# Designing a minibinder against a RelE/ParE family toxin

A phenylalanine on a helix of the target sat at the center of this site, with hydrophobic neighbors around it and charged side chains toward the rim. The target was a type II toxin-antitoxin system RelE/ParE family toxin from Varibaculum, and the binder was a 69-residue helical protein. All structures and binding changes here were computed, and none was measured in the lab.

Target: MGSYLIKYSDEALQDLKNIFEYIAIQLREPVIAAAQVNRIRECIRSLEQFPARNKVVAWEPWHSLEMRQIPVDNFIAFYTIDNDTSAVNVVRVFYGKRDVQSYVRQSS

Starting binder: DESEEFENFIRVARNLLKQVPENSDLAESLEKFIPSLEKAQSSPNENTEEILEEARKTLLDFMVKYIEQ

Predicted complex (target, then binder):
Amino acid sequence: MGSYLIKYSDEALQDLKNIFEYIAIQLREPVIAAAQVNRIRECIRSLEQFPARNKVVAWEPWHSLEMRQIPVDNFIAFYTIDNDTSAVNVVRVFYGKRDVQSYVRQSS
Amino acid sequence: DESEEFENFIRVARNLLKQVPENSDLAESLEKFIPSLEKAQSSPNENTEEILEEARKTLLDFMVKYIEQ
Repeated sequence: MGSYLIKYSDEALQDLKNIFEYIAIQLREPVIAAAQVNRIRECIRSLEQFPARNKVVAWEPWHSLEMRQIPVDNFIAFYTIDNDTSAVNVVRVFYGKRDVQSYVRQSS
Repeated sequence: DESEEFENFIRVARNLLKQVPENSDLAESLEKFIPSLEKAQSSPNENTEEILEEARKTLLDFMVKYIEQ
């Protein structure tokens, strides 16, 4: 049973930094911020085992990039699997509105 | 105000300290950081705004280190 190494992209780390800053500093809710980041982190760590359990997203451009998603509360973490290096690459963490597809298309 | 911002940063740092492993390098860094914020809060001067900006950046860097553990 293979175990995968979790790697965070710079963009994913910045996403988590922005989420934490917003809740902890701007909303002044540090207990909630710490709990939210911890839940996201633990959910992502679960991808060390069986990361292919979540299907590739159905929409472009991320379908062709084999991007997968895992929901955590009101957030969605997006990741790819590199089986050659046994790594899960966490690419982005977004607030879980259906506008993610539109945002990604604008950015590309 | 600036004193309220320091108070919030201290609260954030203390809550993060609860989440990190005891005796880790990050816990040690947080344990040193908190008193430095308390000192800055009690001794405002013309550099306080700059100190707050650096404190914010440092705190967010601690959070990133926590995530990567």

Binder helix 1 lay along target F20, A24, I25, R28, P30 and V31. Helix 3 ran from target E21 past K17 and L13 to Y8, V37, N38 and R41. Each round mutated the parent, meaning the best design so far, and was compared with it.

## The two contact helices

Round 1 made N8H. Binder N8 had hydrogen-bonded to the backbone of target A24 and rested against R28. Predicted affinity increased sharply, and the variant became the parent. H8 preserved these contacts and also reached target P30, while binder E5 gained a salt bridge to R28, although some contacts elsewhere were lost. The histidine ring probably helped by offering a flat packing surface while still hydrogen-bonding.

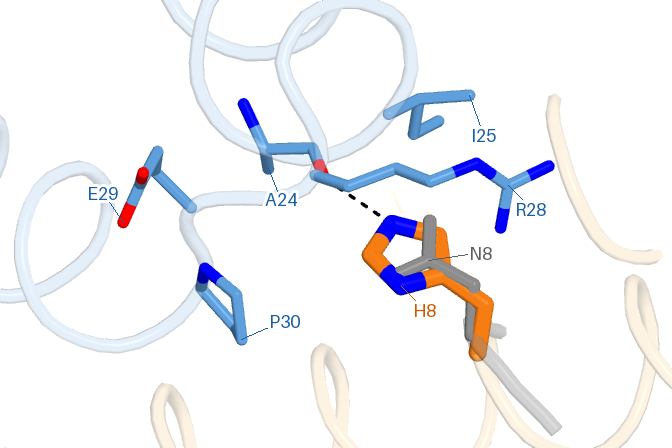
N8H near target A24, R28 and P30, with the old side chain gray, the new one orange and target residues blue. The close-ups each come from a single predicted structure, whose polar contacts are dashed; a bond that most other predictions lack is treated as absent in the text.

Round 2 combined L16K+V64W. Binder L16 had only grazed target A34, and V64 had sat against L13 and K17. The variant was expected to be a much weaker binder and was dropped. It could not be placed reliably on the target. A charge near hydrophobic surface or a bulky ring in a valine's space could each have been responsible.

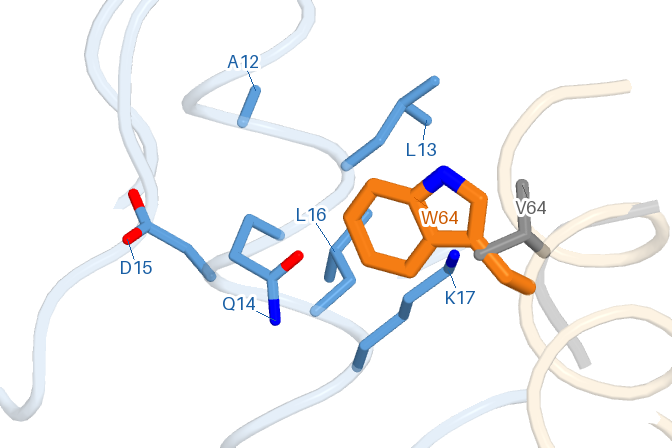
V64W near target L13 and K17, with the variant laid onto the earlier design's pose.

In round 3, F9D replaced a ring that had leaned on target I25. This was predicted to weaken binding greatly. D9 made no lasting target contact, and binder R56 lost its salt bridge to E21 and ended up near the like-charged R28. A short carboxylate presumably could not cover an isoleucine as phenylalanine had.

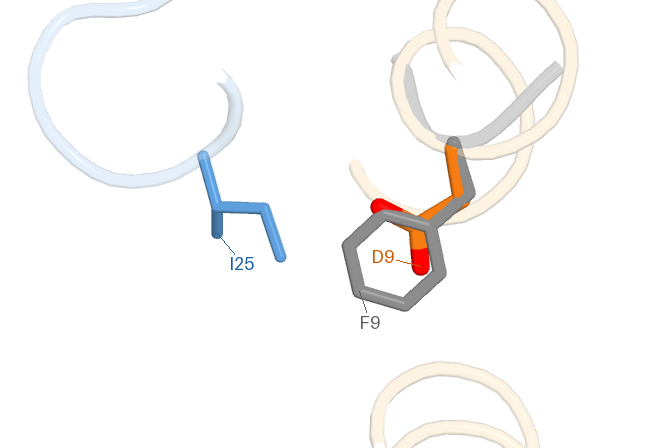
F9D beside target I25.

Round 4 paired L16Q+Y66A. Binder L16 lay at the fringe of target A34, while Y66 touched V37 and R41 and hydrogen-bonded to N38. The pair underperformed in silico. Q16 just brushed target F20, and A66 retained only a backbone hydrogen bond to R41. Losing the tyrosine's contacts was a plausible cost, but the glutamine may have contributed.

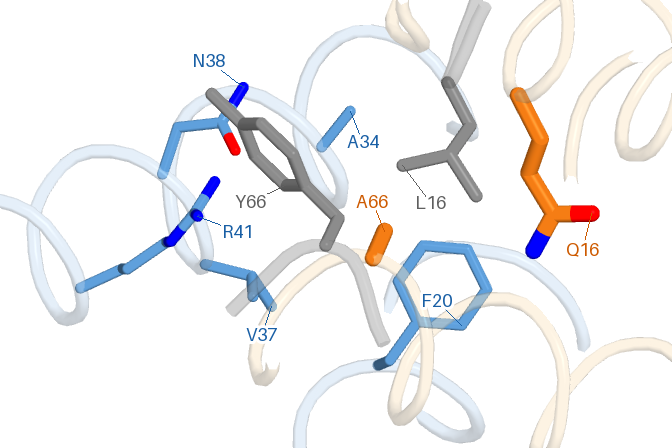
L16Q+Y66A with target F20, A34, V37, N38 and R41.

## Helix 3, from target E21 to R41

Round 5 tested E68M, where the binder's glutamate lay against target Y8 and L13. Predicted affinity was essentially unchanged, so the parent stayed. Methionine touched the same residues, suggesting that a more hydrophobic side chain offered little here.

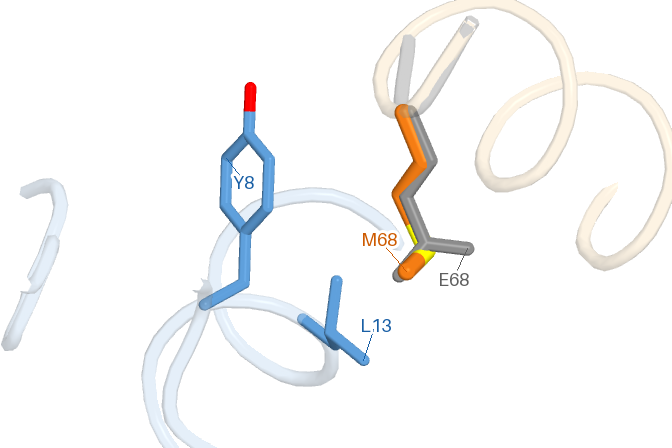
E68M beside target Y8 and L13.

Round 6 introduced L16A+R56E. Binder L16 had been marginally in contact with target A34, and R56 had lain along I25 and formed a salt bridge with E21. Predicted affinity decreased steeply. A16 had no steady hold on the target, and E56 placed a negative charge near E21. Turning attraction into repulsion was a likely cause, though the smaller side chain at 16 could not be excluded.

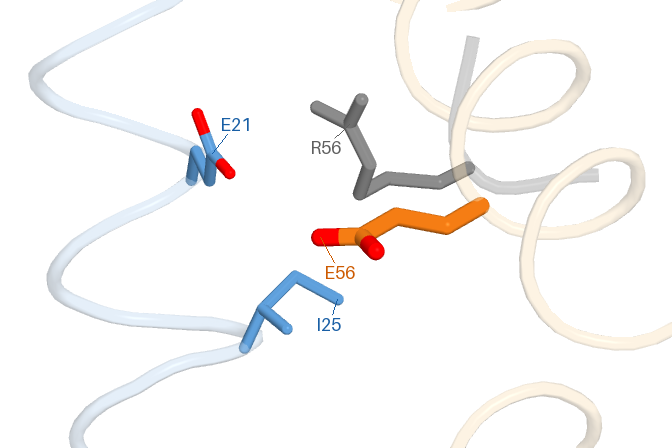
R56E near target E21 and I25.

Round 7 changed the binder's tail with I67Y+Q69S. I67 had nestled among target Y8, L16 and V37, and Q69 had hydrogen-bonded to R41 through its backbone. The variant fell far below the parent in silico, with no dependable bound arrangement. Since serine can also make backbone bonds, crowding by the tyrosine seemed the likelier explanation, but neither mutation was tested alone.

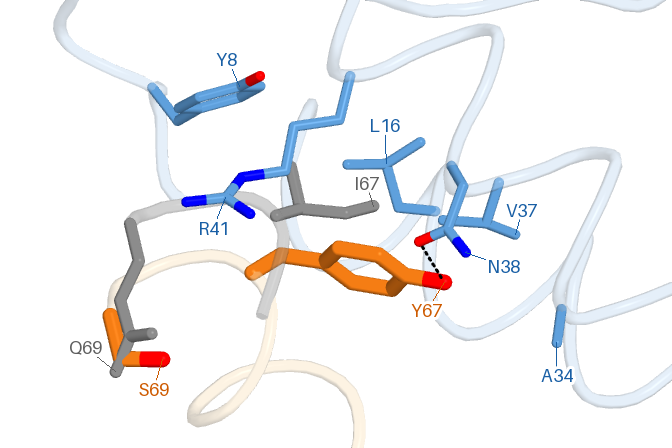
I67Y+Q69S among target Y8, L16, V37 and R41.

Round 8 returned to the binder glutamate beside target Y8 and L13 with E68R. This was predicted to strengthen binding, and it was carried forward. R68 touched the same residues, so the contacts did not explain the gain. Because methionine had made no difference, the positive charge may have mattered more than removal of the negative one.

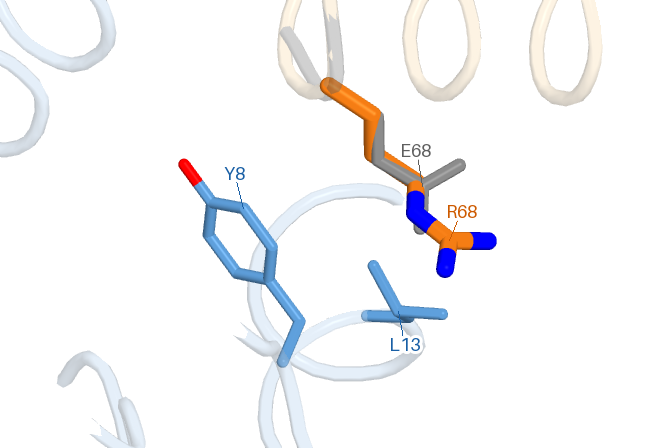
E68R beside target Y8 and L13.

## The surface around target N38

Round 9 made Y66R. The binder's tyrosine had covered target V37, N38 and R41, hydrogen-bonding to N38 and, through its backbone, to R41. The variant underperformed badly in silico and was discarded. R66 lost those contacts and brought a positive charge near R41, while binder H8, F9 and V12 each lost some packing. In this parent, lost ring contacts and charge repulsion may together have unsettled the fit.

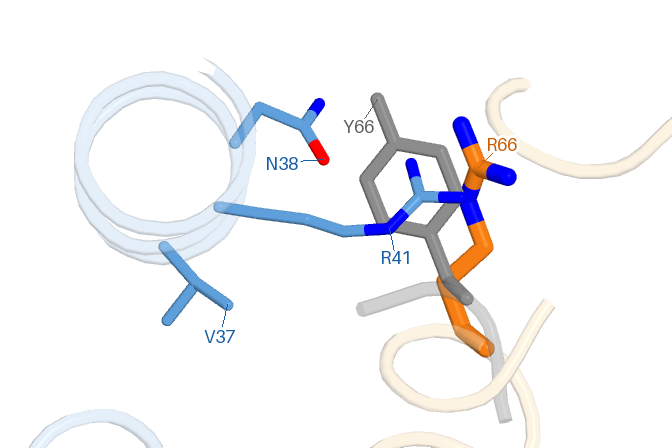
Y66R near target V37, N38 and R41.

Round 10 brought N15A+Q19I to helix 1. Binder N15 had touched target P30 and V31, and Q19 had touched A34 and N38. The variant was expected to be a stronger binder and became the parent. The new residues had the same partners, binder L16 now met target F20, and Y66 no longer rested on V37. Nonpolar side chains probably suited this largely hydrophobic patch better than amides, though the credit could not be divided between them.

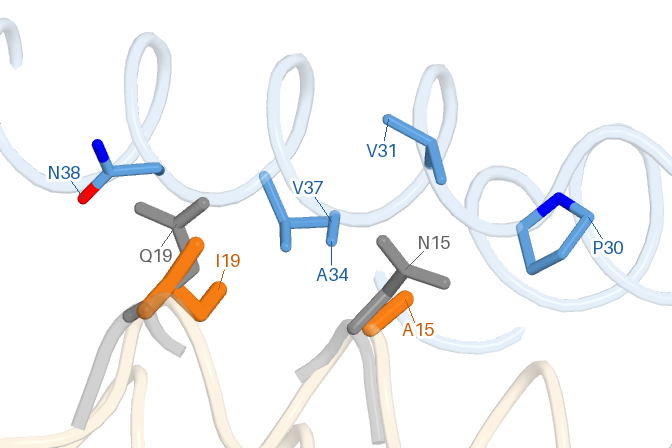
N15A+Q19I facing target P30, V31, A34 and N38.

Round 11 tried S3R+Y66R. Binder S3 had no consistent target contact, while Y66 still hydrogen-bonded to N38 and engaged R41. Predicted affinity stayed about level, and neither mutation was kept. R3 remained off the target, and R66 lay against R41 with its backbone hydrogen bond intact despite the like charges. Repulsion alone therefore could not account for round 9. The remodeled helix 1 may have made the tyrosine less important, but an effect of S3R was also possible.

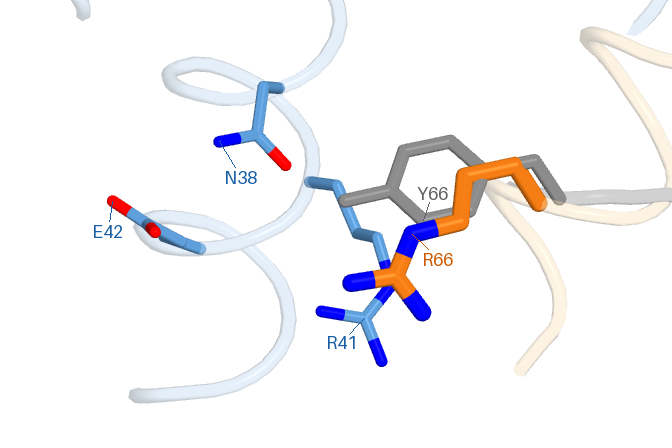
Y66R near target N38, R41 and E42.

## The center of the interface and its surroundings

Round 12 made K57Q at a helix 3 position without a stable target contact. The variant matched the parent in silico and was not adopted. Q57 also stayed clear of the target, which probably explained why the charge made no difference.

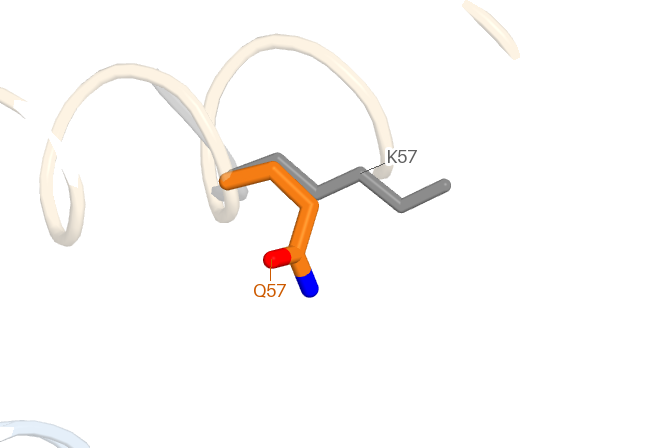
K57Q, with no target residue close enough to be drawn.

Round 13 combined H8P+I67Q. Binder H8 had engaged target A24, R28 and P30, while I67 had been surrounded by Y8, L16, V37 and R41. Predicted affinity dropped heavily, and no trustworthy complex emerged. Proline disrupts helices and lacks histidine's hydrogen-bonding side chain, and glutamine brings a polar amide into a hydrophobic pocket. Either might have been enough.

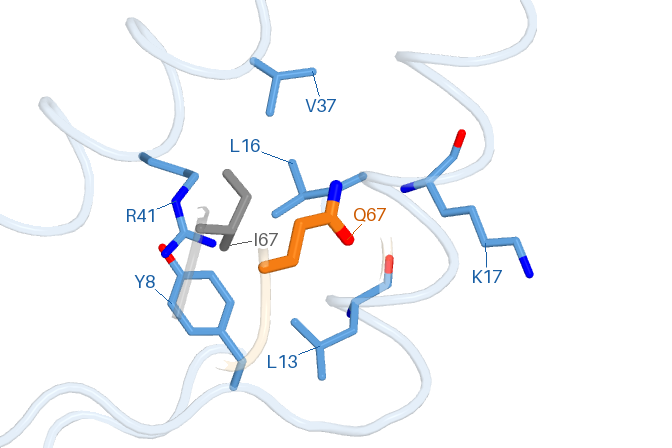
I67Q among target Y8, L16, V37 and R41.

In round 14, L60R replaced a binder leucine seated on target K17, F20 and E21. The result was expected to be a far weaker binder. R60 formed a salt bridge with E21 but lost contact with F20, and binder V64 came away from L13. The new ion pair apparently could not repay the loss of hydrophobic packing at the center of the site.

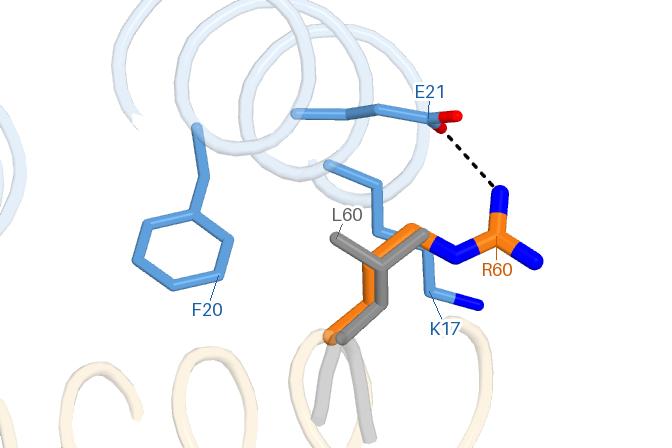
L60R beside target K17, F20 and E21.

Round 15 tested E46D in a binder loop that had no regular contact with the target at this position. Predicted binding held steady, and the parent was retained. D46 likewise made no contact, as might be expected of a conservative change away from the interface.

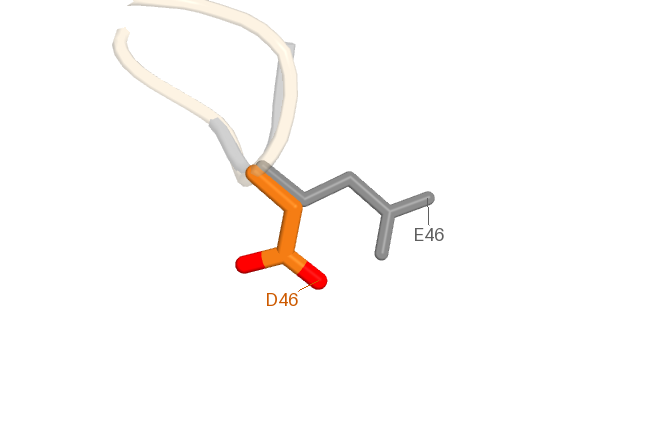
E46D, with no target residue near enough to be drawn.

Round 16 made R11A+K18A. Binder R11 had only skimmed target P30, and K18 had no persistent partner on the target. The variant performed about as well as the parent in silico and was not kept. A11 still skimmed P30, A18 stayed out of contact, and binder I19 lost touch with N38. The long, charged side chains seemed to have contributed little.

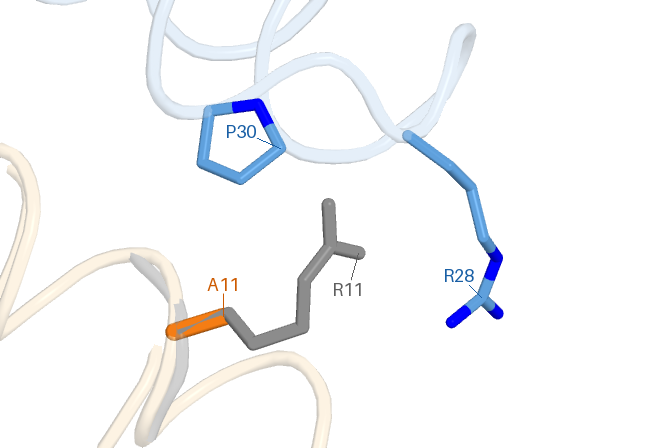
R11A near target R28 and P30.

## The whole interface

The best design came from round 10 and carried N8H+N15A+Q19I+E68R. It far outperformed the starting binder in silico, and its interface was modeled with confidence.

Final binder: DESEEFEHFIRVARALLKIVPENSDLAESLEKFIPSLEKAQSSPNENTEEILEEARKTLLDFMVKYIRQ

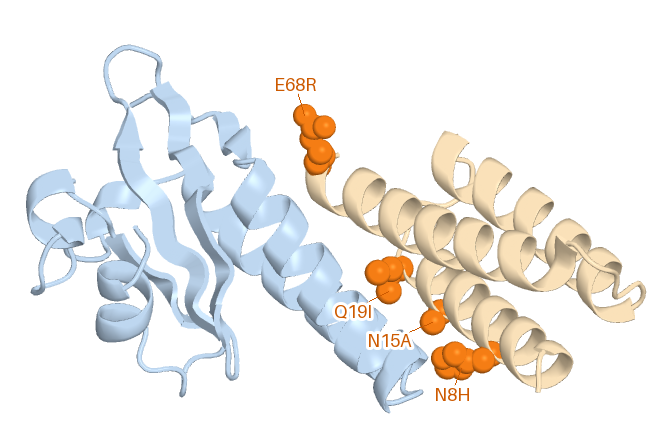
The final complex, with the target pale blue, the binder pale orange and side chains that differ from the start as orange spheres.

The predictions favored a hydrophobic center over target F20 and I25, supplied by binder F9, V12, L16, L60 and M63. Single mutations gave the clearest evidence at 9 and 60, where charged replacements were very costly, even one that made a salt bridge. Modest aliphatic side chains also seemed preferable at binder 16, 64 and 67, the last filling the pocket of target Y8, L16 and V37. Bulky or polar replacements there fared poorly, but always alongside a second mutation.

Along helix 1, the predictions favored histidine at 8, hydrogen-bonding to target A24 while touching P30, and the nonpolar pair A15 and I19 over target P30, V31 and A34. At the rim, the best design matched charges, with binder E5 opposite target R28, R56 opposite E21 and D61 opposite K17. Arginine was preferred at 68 for unclear reasons. The tail's backbone bonded to target R41 and R45, and tyrosine was the safer choice at 66, although its value seemed to depend on the rest of the binder.

Changes at binder 11, 18, 46 and 57 made little predicted difference. The predictions argued against charges in the hydrophobic center and, less directly, against an acid facing target E21 or a proline within helix 1.